Editing a nanobody against a CHY-type domain-containing protein

The target is a CHY-type domain-containing protein, and the binder is a nanobody. The structures and the verdicts on binding below all come from computation; none has been measured at the bench.

Target sequence: MSRPTVRGAVIDDQTRCRHWHGPYDVVAIKFACCGDFYPCISCHAEATEHPVRRWPISQRADPAVLCGVCGHLLTIDDYLVATSCPACSAAFNPRCSLHHHLYFELAGETGSAAPDPNAKVEM
Starting nanobody, the first reference, with residues numbered sequentially along the chain: QVQLQESGGGLVQAGGSLRLSCAASGSIDEDAYLTWYRQAPGKQREWVATMTPKGTTIYASSVEGRFTLSRDNAKNTVYLQMNSLKPEDTAVYYCNLEDYENNYWGQGTQVTVSS

Co-folded model of the target and the binder:
Amino acid sequence: MSRPTVRGAVIDDQTRCRHWHGPYDVVAIKFACCGDFYPCISCHAEATEHPVRRWPISQRADPAVLCGVCGHLLTIDDYLVATSCPACSAAFNPRCSLHHHLYFELAGETGSAAPDPNAKVEM
Amino acid sequence: QVQLQESGGGLVQAGGSLRLSCAASGSIDEDAYLTWYRQAPGKQREWVATMTPKGTTIYASSVEGRFTLSRDNAKNTVYLQMNSLKPEDTAVYYCNLEDYENNYWGQGTQVTVSS
């Protein structure tokens, strides 16, 4: 099966883009609003004129996540708990969990890296 | 280096409005995301809303239709207009700026919504 086309400011064959291009930035997301794959929300925003729509919780069986290393498609449910590709073991960027809410509706929408109220500001 | 300063928090009655500001200074990446989070006592931090560099806004379901992000690029400031406030919106609100290399946080501003 051919892998889906990834749109946006893609810079390599593993779906890294101009915005996110570290060694673990190997995921592209199918957007609920258009059905097209982009490496990140900024790539989508630069390439389209329509509003972003997040995947509703009821649609998490959709194979909306592409591993850019091997081309495996993950369901949203599997991606939300994954730290690596189940097919090829490629590691995903740990910071991706900070961005799940940009693409998918989450119950409670927690898990952010917001500071402890008593902690010092990071600089 | 980036410094973030939140302002505009306070005490307001339910149904009221507040506007929070997040002013950024320093060397700001053109591709940075600006995000508001909030944390109520005894709860985990909660994502509220994000603005992308091109101005796309995404909101948590709990605030959509009531909260609006906007920005003033000349002042490097993003605003969170909070309308129809509810007691459950009571929290410390934190501004976050994330670019490819770094994650910057403000100190937070308290919002208290009385019934």

1. The first design makes two edits to the reference: Thr56 to Arg in CDR2 and Glu101 to Thr in CDR3. Together they are predicted to impair binding, so the reference stays as it was. In the reference, the binder's Thr56 packs against the target's Val52. Arg56 leaves that residue, lies against the target's Ala45 and uses its side chain to hydrogen bond to the backbone of the target's Thr48 and His50. At position 101, a slight touch on the target's Arg95 disappears. Arg56 gains more contacts than it loses, so the contacts do not explain the decline.

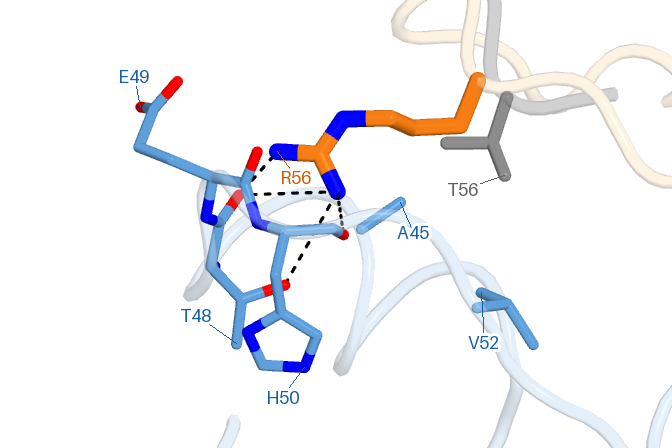
Thr56 to Arg in the binder, with the old side chain in gray, the new one in orange and the target's Ala45, Thr48, Glu49, His50 and Val52 in blue. Here and below, any dashes link polar atoms that lie close in one sampled model; a bond that most other predictions lack is treated as absent in the text.

2. The next design pairs Tyr33 to Phe, in CDR1, with Asn102 to Asp, in CDR3. Computed binding goes down sharply, and the reference is kept. The binder's Tyr33 hydrogen bonds to the target's Trp20 and packs on Trp20, Ile41 and Leu102. Phe33 still packs on Ile41 and Leu102 but loses both contacts with Trp20. Asn102 had only a glancing contact with the target's Arg95, and Asp102 has no lasting one. A likely reason for the drop is that phenylalanine lacks tyrosine's hydroxyl and so cannot make the hydrogen bond, though the two edits are not separated here.

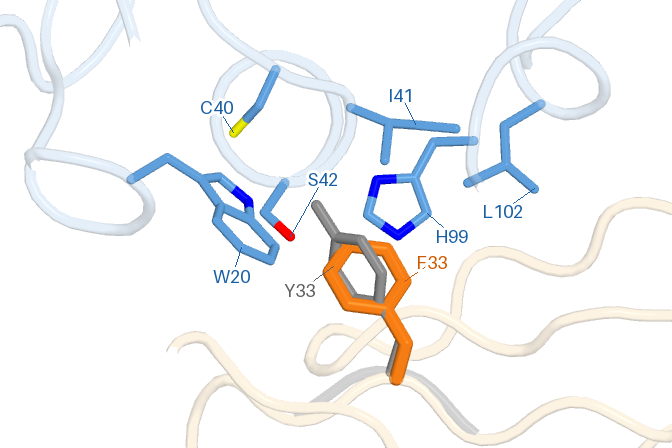
Tyr33 to Phe in the binder, beside the target's Trp20, Cys40, Ile41, Ser42, His99 and Leu102.

3. Here a single edit in CDR1 changes Glu30 to Lys, reversing the charge. It is predicted to be tolerated: binding comes out about the same, and the reference does not change. Glu30 only grazes the target's Arg18, and Lys30 sits near that same arginine, positive beside positive. The swap probably matters little because this position had so little contact to lose.

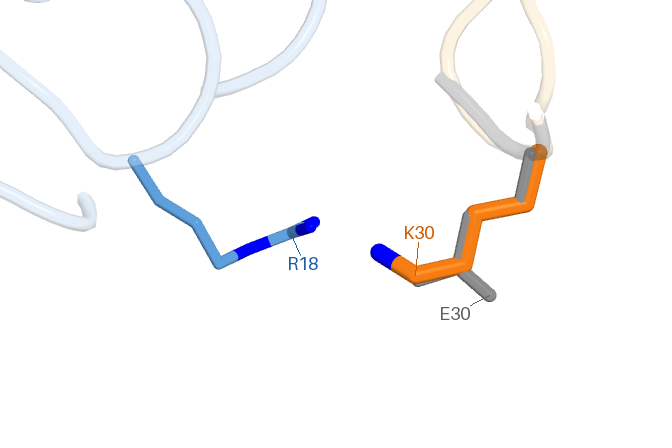
Glu30 to Lys in the binder, near the target's Arg18.

4. This design returns to position 56 with Thr56 to Val, and adds Glu101 to Asp. The pair is predicted to be damaging, though not severely, and the reference is retained. Val56 packs on the target's Val52 just as Thr56 did, while Asp101 loses the faint touch on Arg95. Larger changes appear elsewhere: the binder's Asp31 gives up its salt bridge with the target's Arg18, and the binder's Lys54 moves close to that arginine, like charge facing like charge. Losing a favorable charge pair may contribute, but neither edited residue touches Arg18, so the link to the edits is unclear.

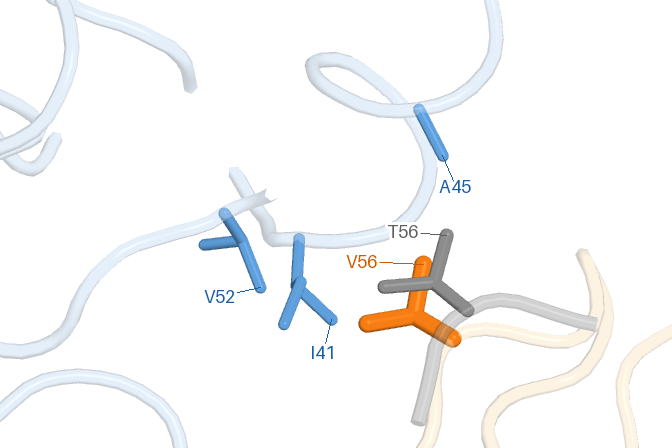
Thr56 to Val in the binder, with the target's Ile41, Ala45 and Val52.

5. Two edits are combined in this design: Tyr33 to Phe again, now with Ile58 to Thr in CDR2. Binding is predicted to be impaired severely, and the reference stands. In the reference, Tyr33 has its hydrogen bond to the target's Trp20, and Ile58 packs on the target's Ile41 and Arg54. The model cannot place the edited binder with confidence, so there are no new contacts to interpret. The result fits a need for tyrosine's hydroxyl at 33 and a greasy side chain at 58, but it cannot divide the blame between them.

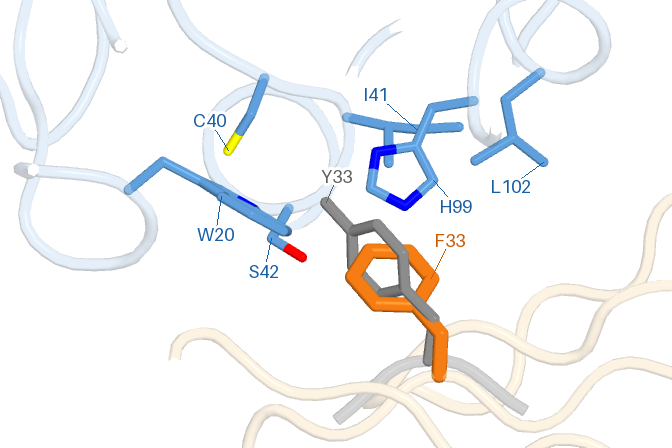
Tyr33 to Phe in the binder, with the target's Trp20, Cys40, Ile41, Ser42, His99 and Leu102.

6. One edit is made in CDR3, Asn103 to Leu. It is predicted to improve binding, and this design becomes the reference. Asn103 made only slight contact with the target's Arg95 and Leu98, whereas Leu103 packs on the target's Leu98 and Val121. The binder's Arg45 and Trp105 also come to rest on the target's Pro117, while Gln44 loses its packing on Thr110. The gain probably reflects a nonpolar side chain meeting nonpolar neighbors, where asparagine's polar group had no partner.

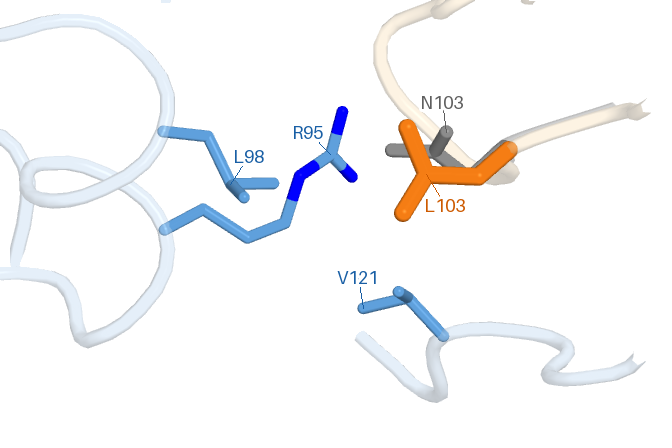
Asn103 to Leu in the binder, beside the target's Arg95, Leu98 and Val121.

7. This design carries Thr50 to Pro in CDR2 and Tyr100 to Met in CDR3. Computed binding is essentially unchanged, and the reference remains in place. Pro50 keeps the packing on the target's Leu102 and adds His101. Met100 still packs on the target's Trp20 and His21, and its backbone still hydrogen bonds to Arg95, but the packing on Gly22 and the side-chain hydrogen bond to that glycine's backbone are gone. Much of the contact at position 100 therefore survives without an aromatic ring, which may be why the change is tolerated, though one edit could be masking the other.

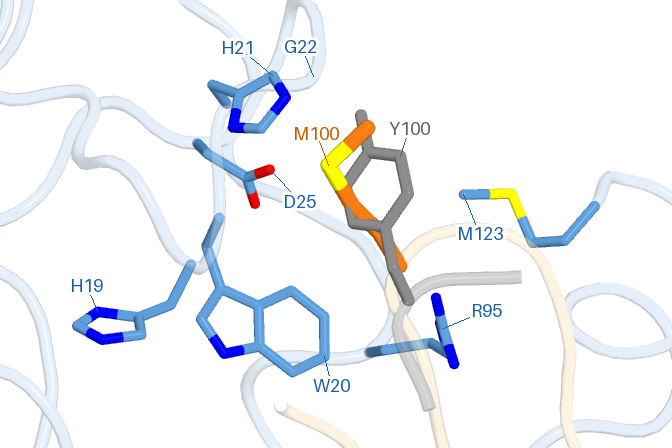
Tyr100 to Met in the binder, with the target's His19, Trp20, His21, Gly22, Asp25, Arg95 and Met123.

8. The edits in this design both fall in CDR2: Thr50 to Asp and Pro53 to Phe. They are predicted to be highly damaging together, and the reference is not replaced. Asp50 still packs on the target's Leu102 and gains a hydrogen bond to His101. Phe53 finds no steady partner on the target, where Pro53 had only brushed Ser42. Nearby, the binder's Trp47 loses its backbone-to-backbone hydrogen bond with the target's Glu109, and Arg45 loses a hydrogen bond to the backbone of Pro115. Those losses accompany the decline, but the contacts do not show which edit brings it about.

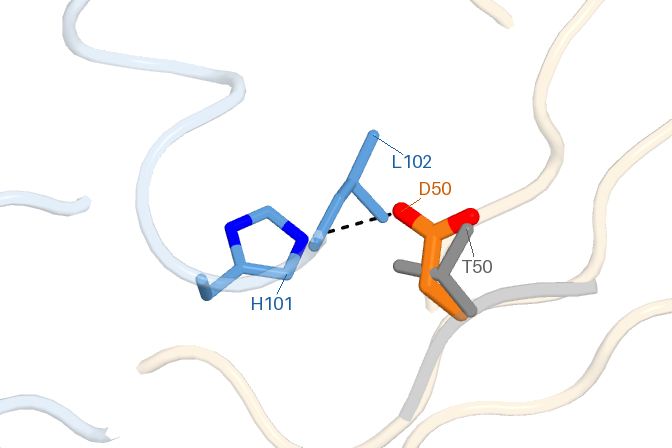
Thr50 to Asp in the binder, with the target's His101 and Leu102.

9. Pro53 to Val, in CDR2, is joined here by Tyr100 to Gln, in CDR3. The pair is predicted to be advantageous, and the design becomes the reference. Val53, like Pro53 before it, has no firm contact with the target. Gln100 keeps the packing on the target's Trp20 and His21 and the backbone hydrogen bond to Arg95. It gives up Gly22, and its side chain now hydrogen bonds to both the side chain and the backbone of His21. The new contacts are all at position 100, yet that does not prove the gain comes from there, since the edits were made together.

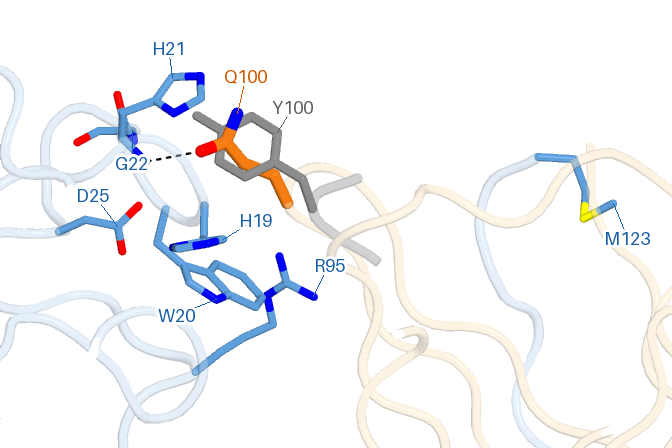
Tyr100 to Gln in the binder, beside the target's His19, Trp20, His21, Gly22, Asp25, Arg95 and Met123.

10. This design changes Thr50 to Trp in CDR2 and Glu98 to Asp in CDR3. Computed binding falls a long way, and the reference holds. Trp50 packs on the target's Ile41 as well as Leu102, but the binder's Trp47 loses its hydrogen bond to the target's His101. Asp98 preserves the salt bridge with the target's Arg95 and the hydrogen bond to His99, yet no longer packs on Trp20, Arg95 or His99. Aspartate is one carbon shorter than glutamate, which may account for the lost packing; how much of the fall belongs to each edit is unknown.

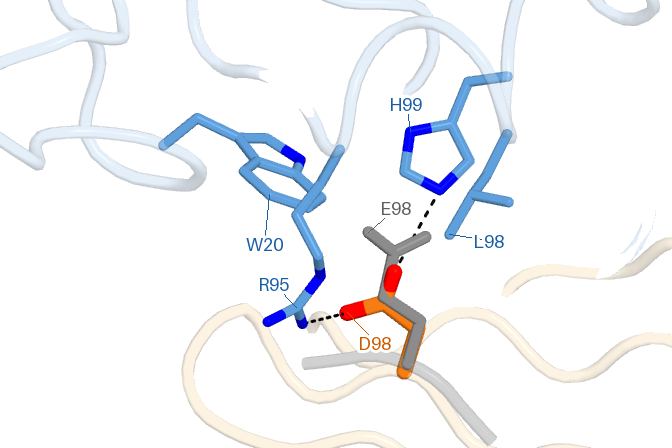
Glu98 to Asp in the binder, with the target's Trp20, Arg95, Leu98 and His99.

11. Tyr33 to Phe is tried once more, this time alongside Leu103 to Val. The two edits are predicted to impair binding, and the reference is unchanged. Phe33 retains all the packing of Tyr33, on the target's Trp20, Ile41, His99 and Leu102, and loses only the hydrogen bond to Trp20. Val103 leaves the target's Leu98 and Pro115 and packs on Arg95 instead. The missing hydroxyl at 33 and the smaller side chain at 103 are both plausible causes, and this design cannot tell them apart.

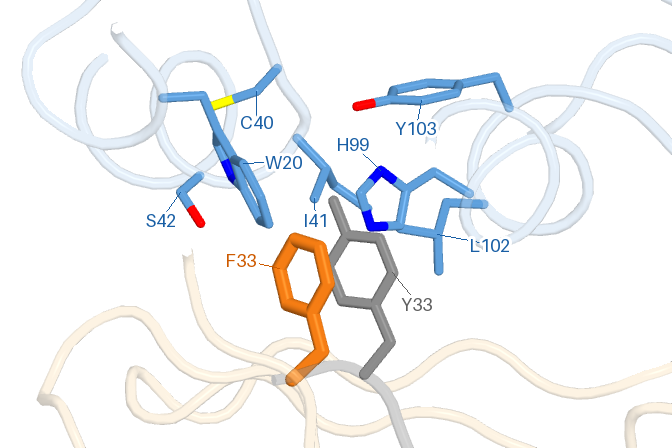
Tyr33 to Phe in the binder, with the target's Trp20, Cys40, Ile41, Ser42, His99, Leu102 and Tyr103.

12. A single edit, Thr50 to Ile, tests position 50 in CDR2 by itself. It is predicted to be very damaging, so the reference is kept. Ile50 packs on the target's Leu102 exactly as Thr50 does. The recorded loss is next door, where the binder's Trp47 no longer hydrogen bonds to the target's His101. Isoleucine is bulkier than threonine and may disturb that neighbor, but one lost hydrogen bond seems a thin explanation for so large a drop.

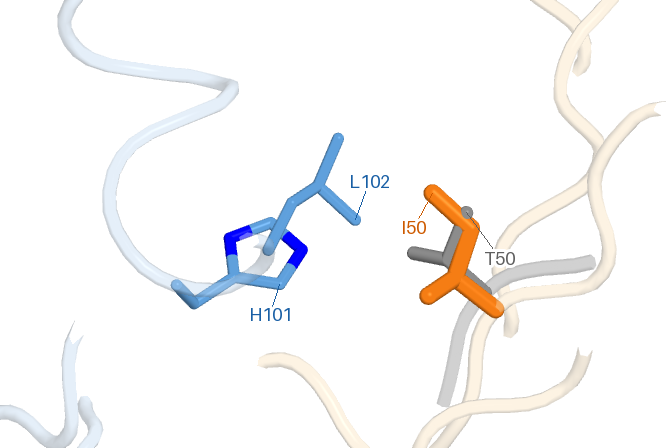
Thr50 to Ile in the binder, beside the target's His101 and Leu102.

13. In this design Tyr33 becomes Arg and Lys54 becomes Tyr. Binding is predicted to be far weaker, and the reference stays. Arg33 packs on the target's Trp20 and Leu102 and hydrogen bonds to His99, but loses the hydrogen bond to Trp20 and the packing on Ile41 and His99. Tyr54, by contrast, gains a great deal: hydrogen bonds to the target's Arg18, His19 and Glu46, and packing on Ser42, Ala45 and Glu46. These additions do not rescue the design. Putting a charged side chain in place of an aromatic one beside the nonpolar Ile41 is a likely part of the problem.

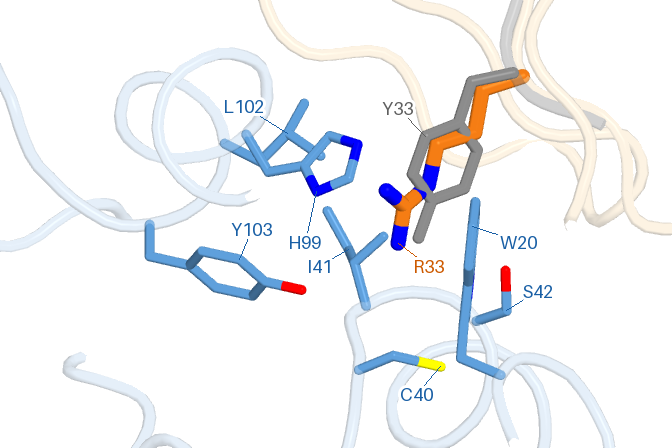
Tyr33 to Arg in the binder, with the target's Trp20, Cys40, Ile41, Ser42, His99, Leu102 and Tyr103.

14. The two edits here are Thr52 to Ile in CDR2 and Asp99 to Thr in CDR3. Computed binding goes up, and the design is carried forward as the reference. Thr52 made only light contact with the target's Ile41 and Ser42, while Ile52 packs firmly on Ile41. Thr99 keeps the one contact Asp99 had, a hydrogen bond from its backbone to the target's Arg95. The binder's Ser61 also gains a hydrogen bond to Arg54. Isoleucine against isoleucine is a good nonpolar match and may underlie the gain, although a share from position 99 cannot be excluded.

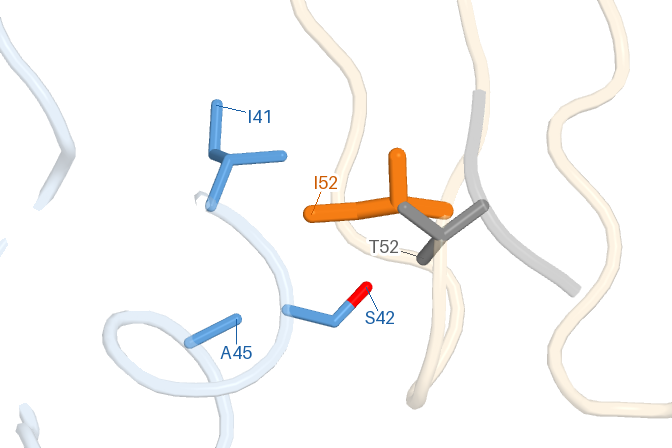
Thr52 to Ile in the binder, with the target's Ile41, Ser42 and Ala45.

15. This design makes one edit, Gln100 to Pro. It is predicted to be tolerated, with binding about level, and the reference does not move. Pro100 loses the packing on the target's His21 and both side-chain hydrogen bonds to that residue. It keeps the packing on Trp20 and the backbone hydrogen bond to Arg95. Since those two contacts survive, they may be the more important ones here, and the bonds to His21 appear to count for less than their number suggests.

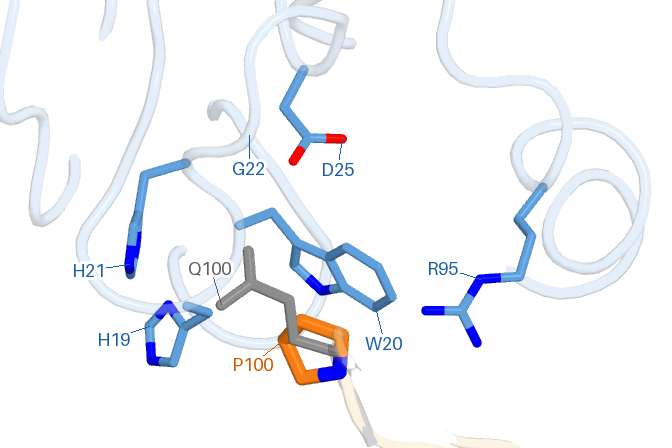
Gln100 to Pro in the binder, with the target's His19, Trp20, His21, Gly22, Asp25 and Arg95.

16. Glu101 to Asp is now made alone. Computed binding hardly shifts, and the reference is retained. Glu101 has no steady contact with the target in this reference, and Asp101 makes only passing ones with Arg95 and Lys120. The charge is the same and little was at stake, which probably explains the neutral result.

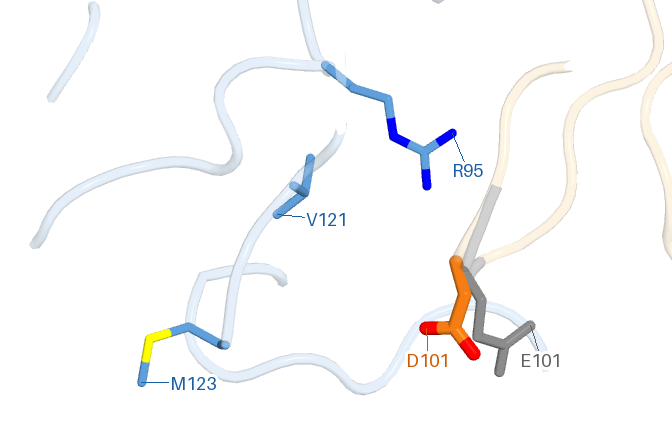
Glu101 to Asp in the binder, near the target's Arg95, Val121 and Met123.

17. Two CDR1 edits are made together, Asp31 to Asn and Tyr33 to Lys. They are predicted to be severely damaging, and the reference is left as it is. Asp31 forms a salt bridge with the target's Arg18, despite sitting near the like-charged Glu46; Asn31 only packs on His19. Lys33 packs on the target's His99 and Leu102 but loses Trp20 and Ile41 altogether, including the hydrogen bond to Trp20. Asparagine has no charge to pair with Arg18 and lysine has no aromatic ring, so either edit could plausibly do harm.

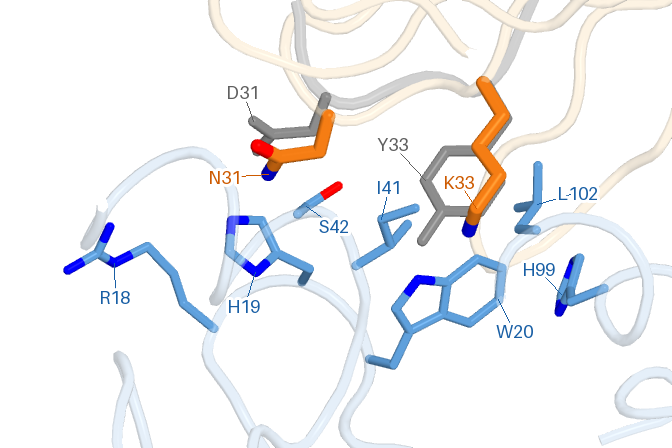
Asp31 to Asn and Tyr33 to Lys in the binder, with the target's Arg18, His19, Trp20, Ile41, Ser42, His99 and Leu102.

The best design overall is the one from paragraph 14. It carries Thr52 to Ile, Pro53 to Val, Asp99 to Thr, Tyr100 to Gln and Asn103 to Leu, and it is predicted to bind far better than the starting nanobody.

Best design: QVQLQESGGGLVQAGGSLRLSCAASGSIDEDAYLTWYRQAPGKQREWVATMIVKGTTIYASSVEGRFTLSRDNAKNTVYLQMNSLKPEDTAVYYCNLETQENLYWGQGTQVTVSS

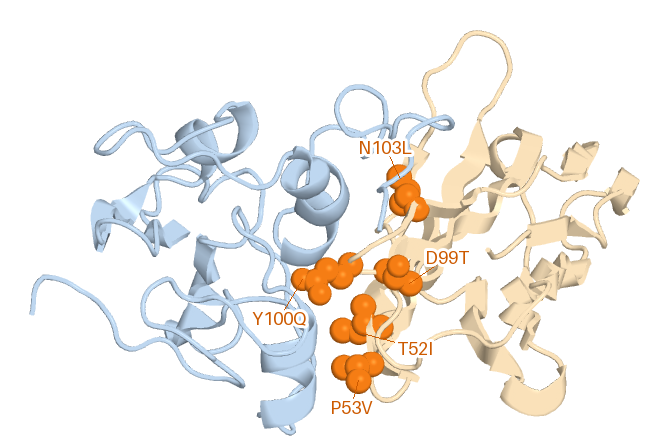
The whole final complex, with the target in pale blue, the binder in pale orange and the side chains that differ from the start as orange spheres.

What this target wants from a binder, as far as the predictions go, is a few well-matched side chains around a largely nonpolar patch with charged residues at its edges. Position 33 favors tyrosine, which can both pack on the target's Trp20 and Ile41 and hydrogen bond to Trp20. Phenylalanine, arginine and lysine all accompany predicted losses there, though always with a second edit present. Position 52 appears to suit a nonpolar side chain facing Ile41, and position 103 a leucine facing Leu98; the leucine was tested alone, the isoleucine was not.

Position 50 is best left as a small threonine. Isoleucine alone is predicted to be very damaging, and aspartate and tryptophan fare badly in company, while proline is tolerated alongside another edit. Glutamate at 98 pairs with Arg95 and packs around it, and shortening it looks risky, though that edit was never isolated. Asp31 offers a charge partner for Arg18 and seems worth keeping, with the same caution.

Position 100 is more forgiving, provided that contact with Trp20 and the backbone hydrogen bond to Arg95 remain. Positions 30 and 101 have little contact and little predicted effect when changed alone. Threonine at 56 is the safer choice, since both replacements came with predicted losses, although each was paired with a change at 101.

The predictions therefore favor filling weakly used positions with side chains that match their neighbors, and leaving Tyr33 and Thr50 alone. They also warn against counting contacts: several designs gained hydrogen bonds or packing and were still predicted to bind less well.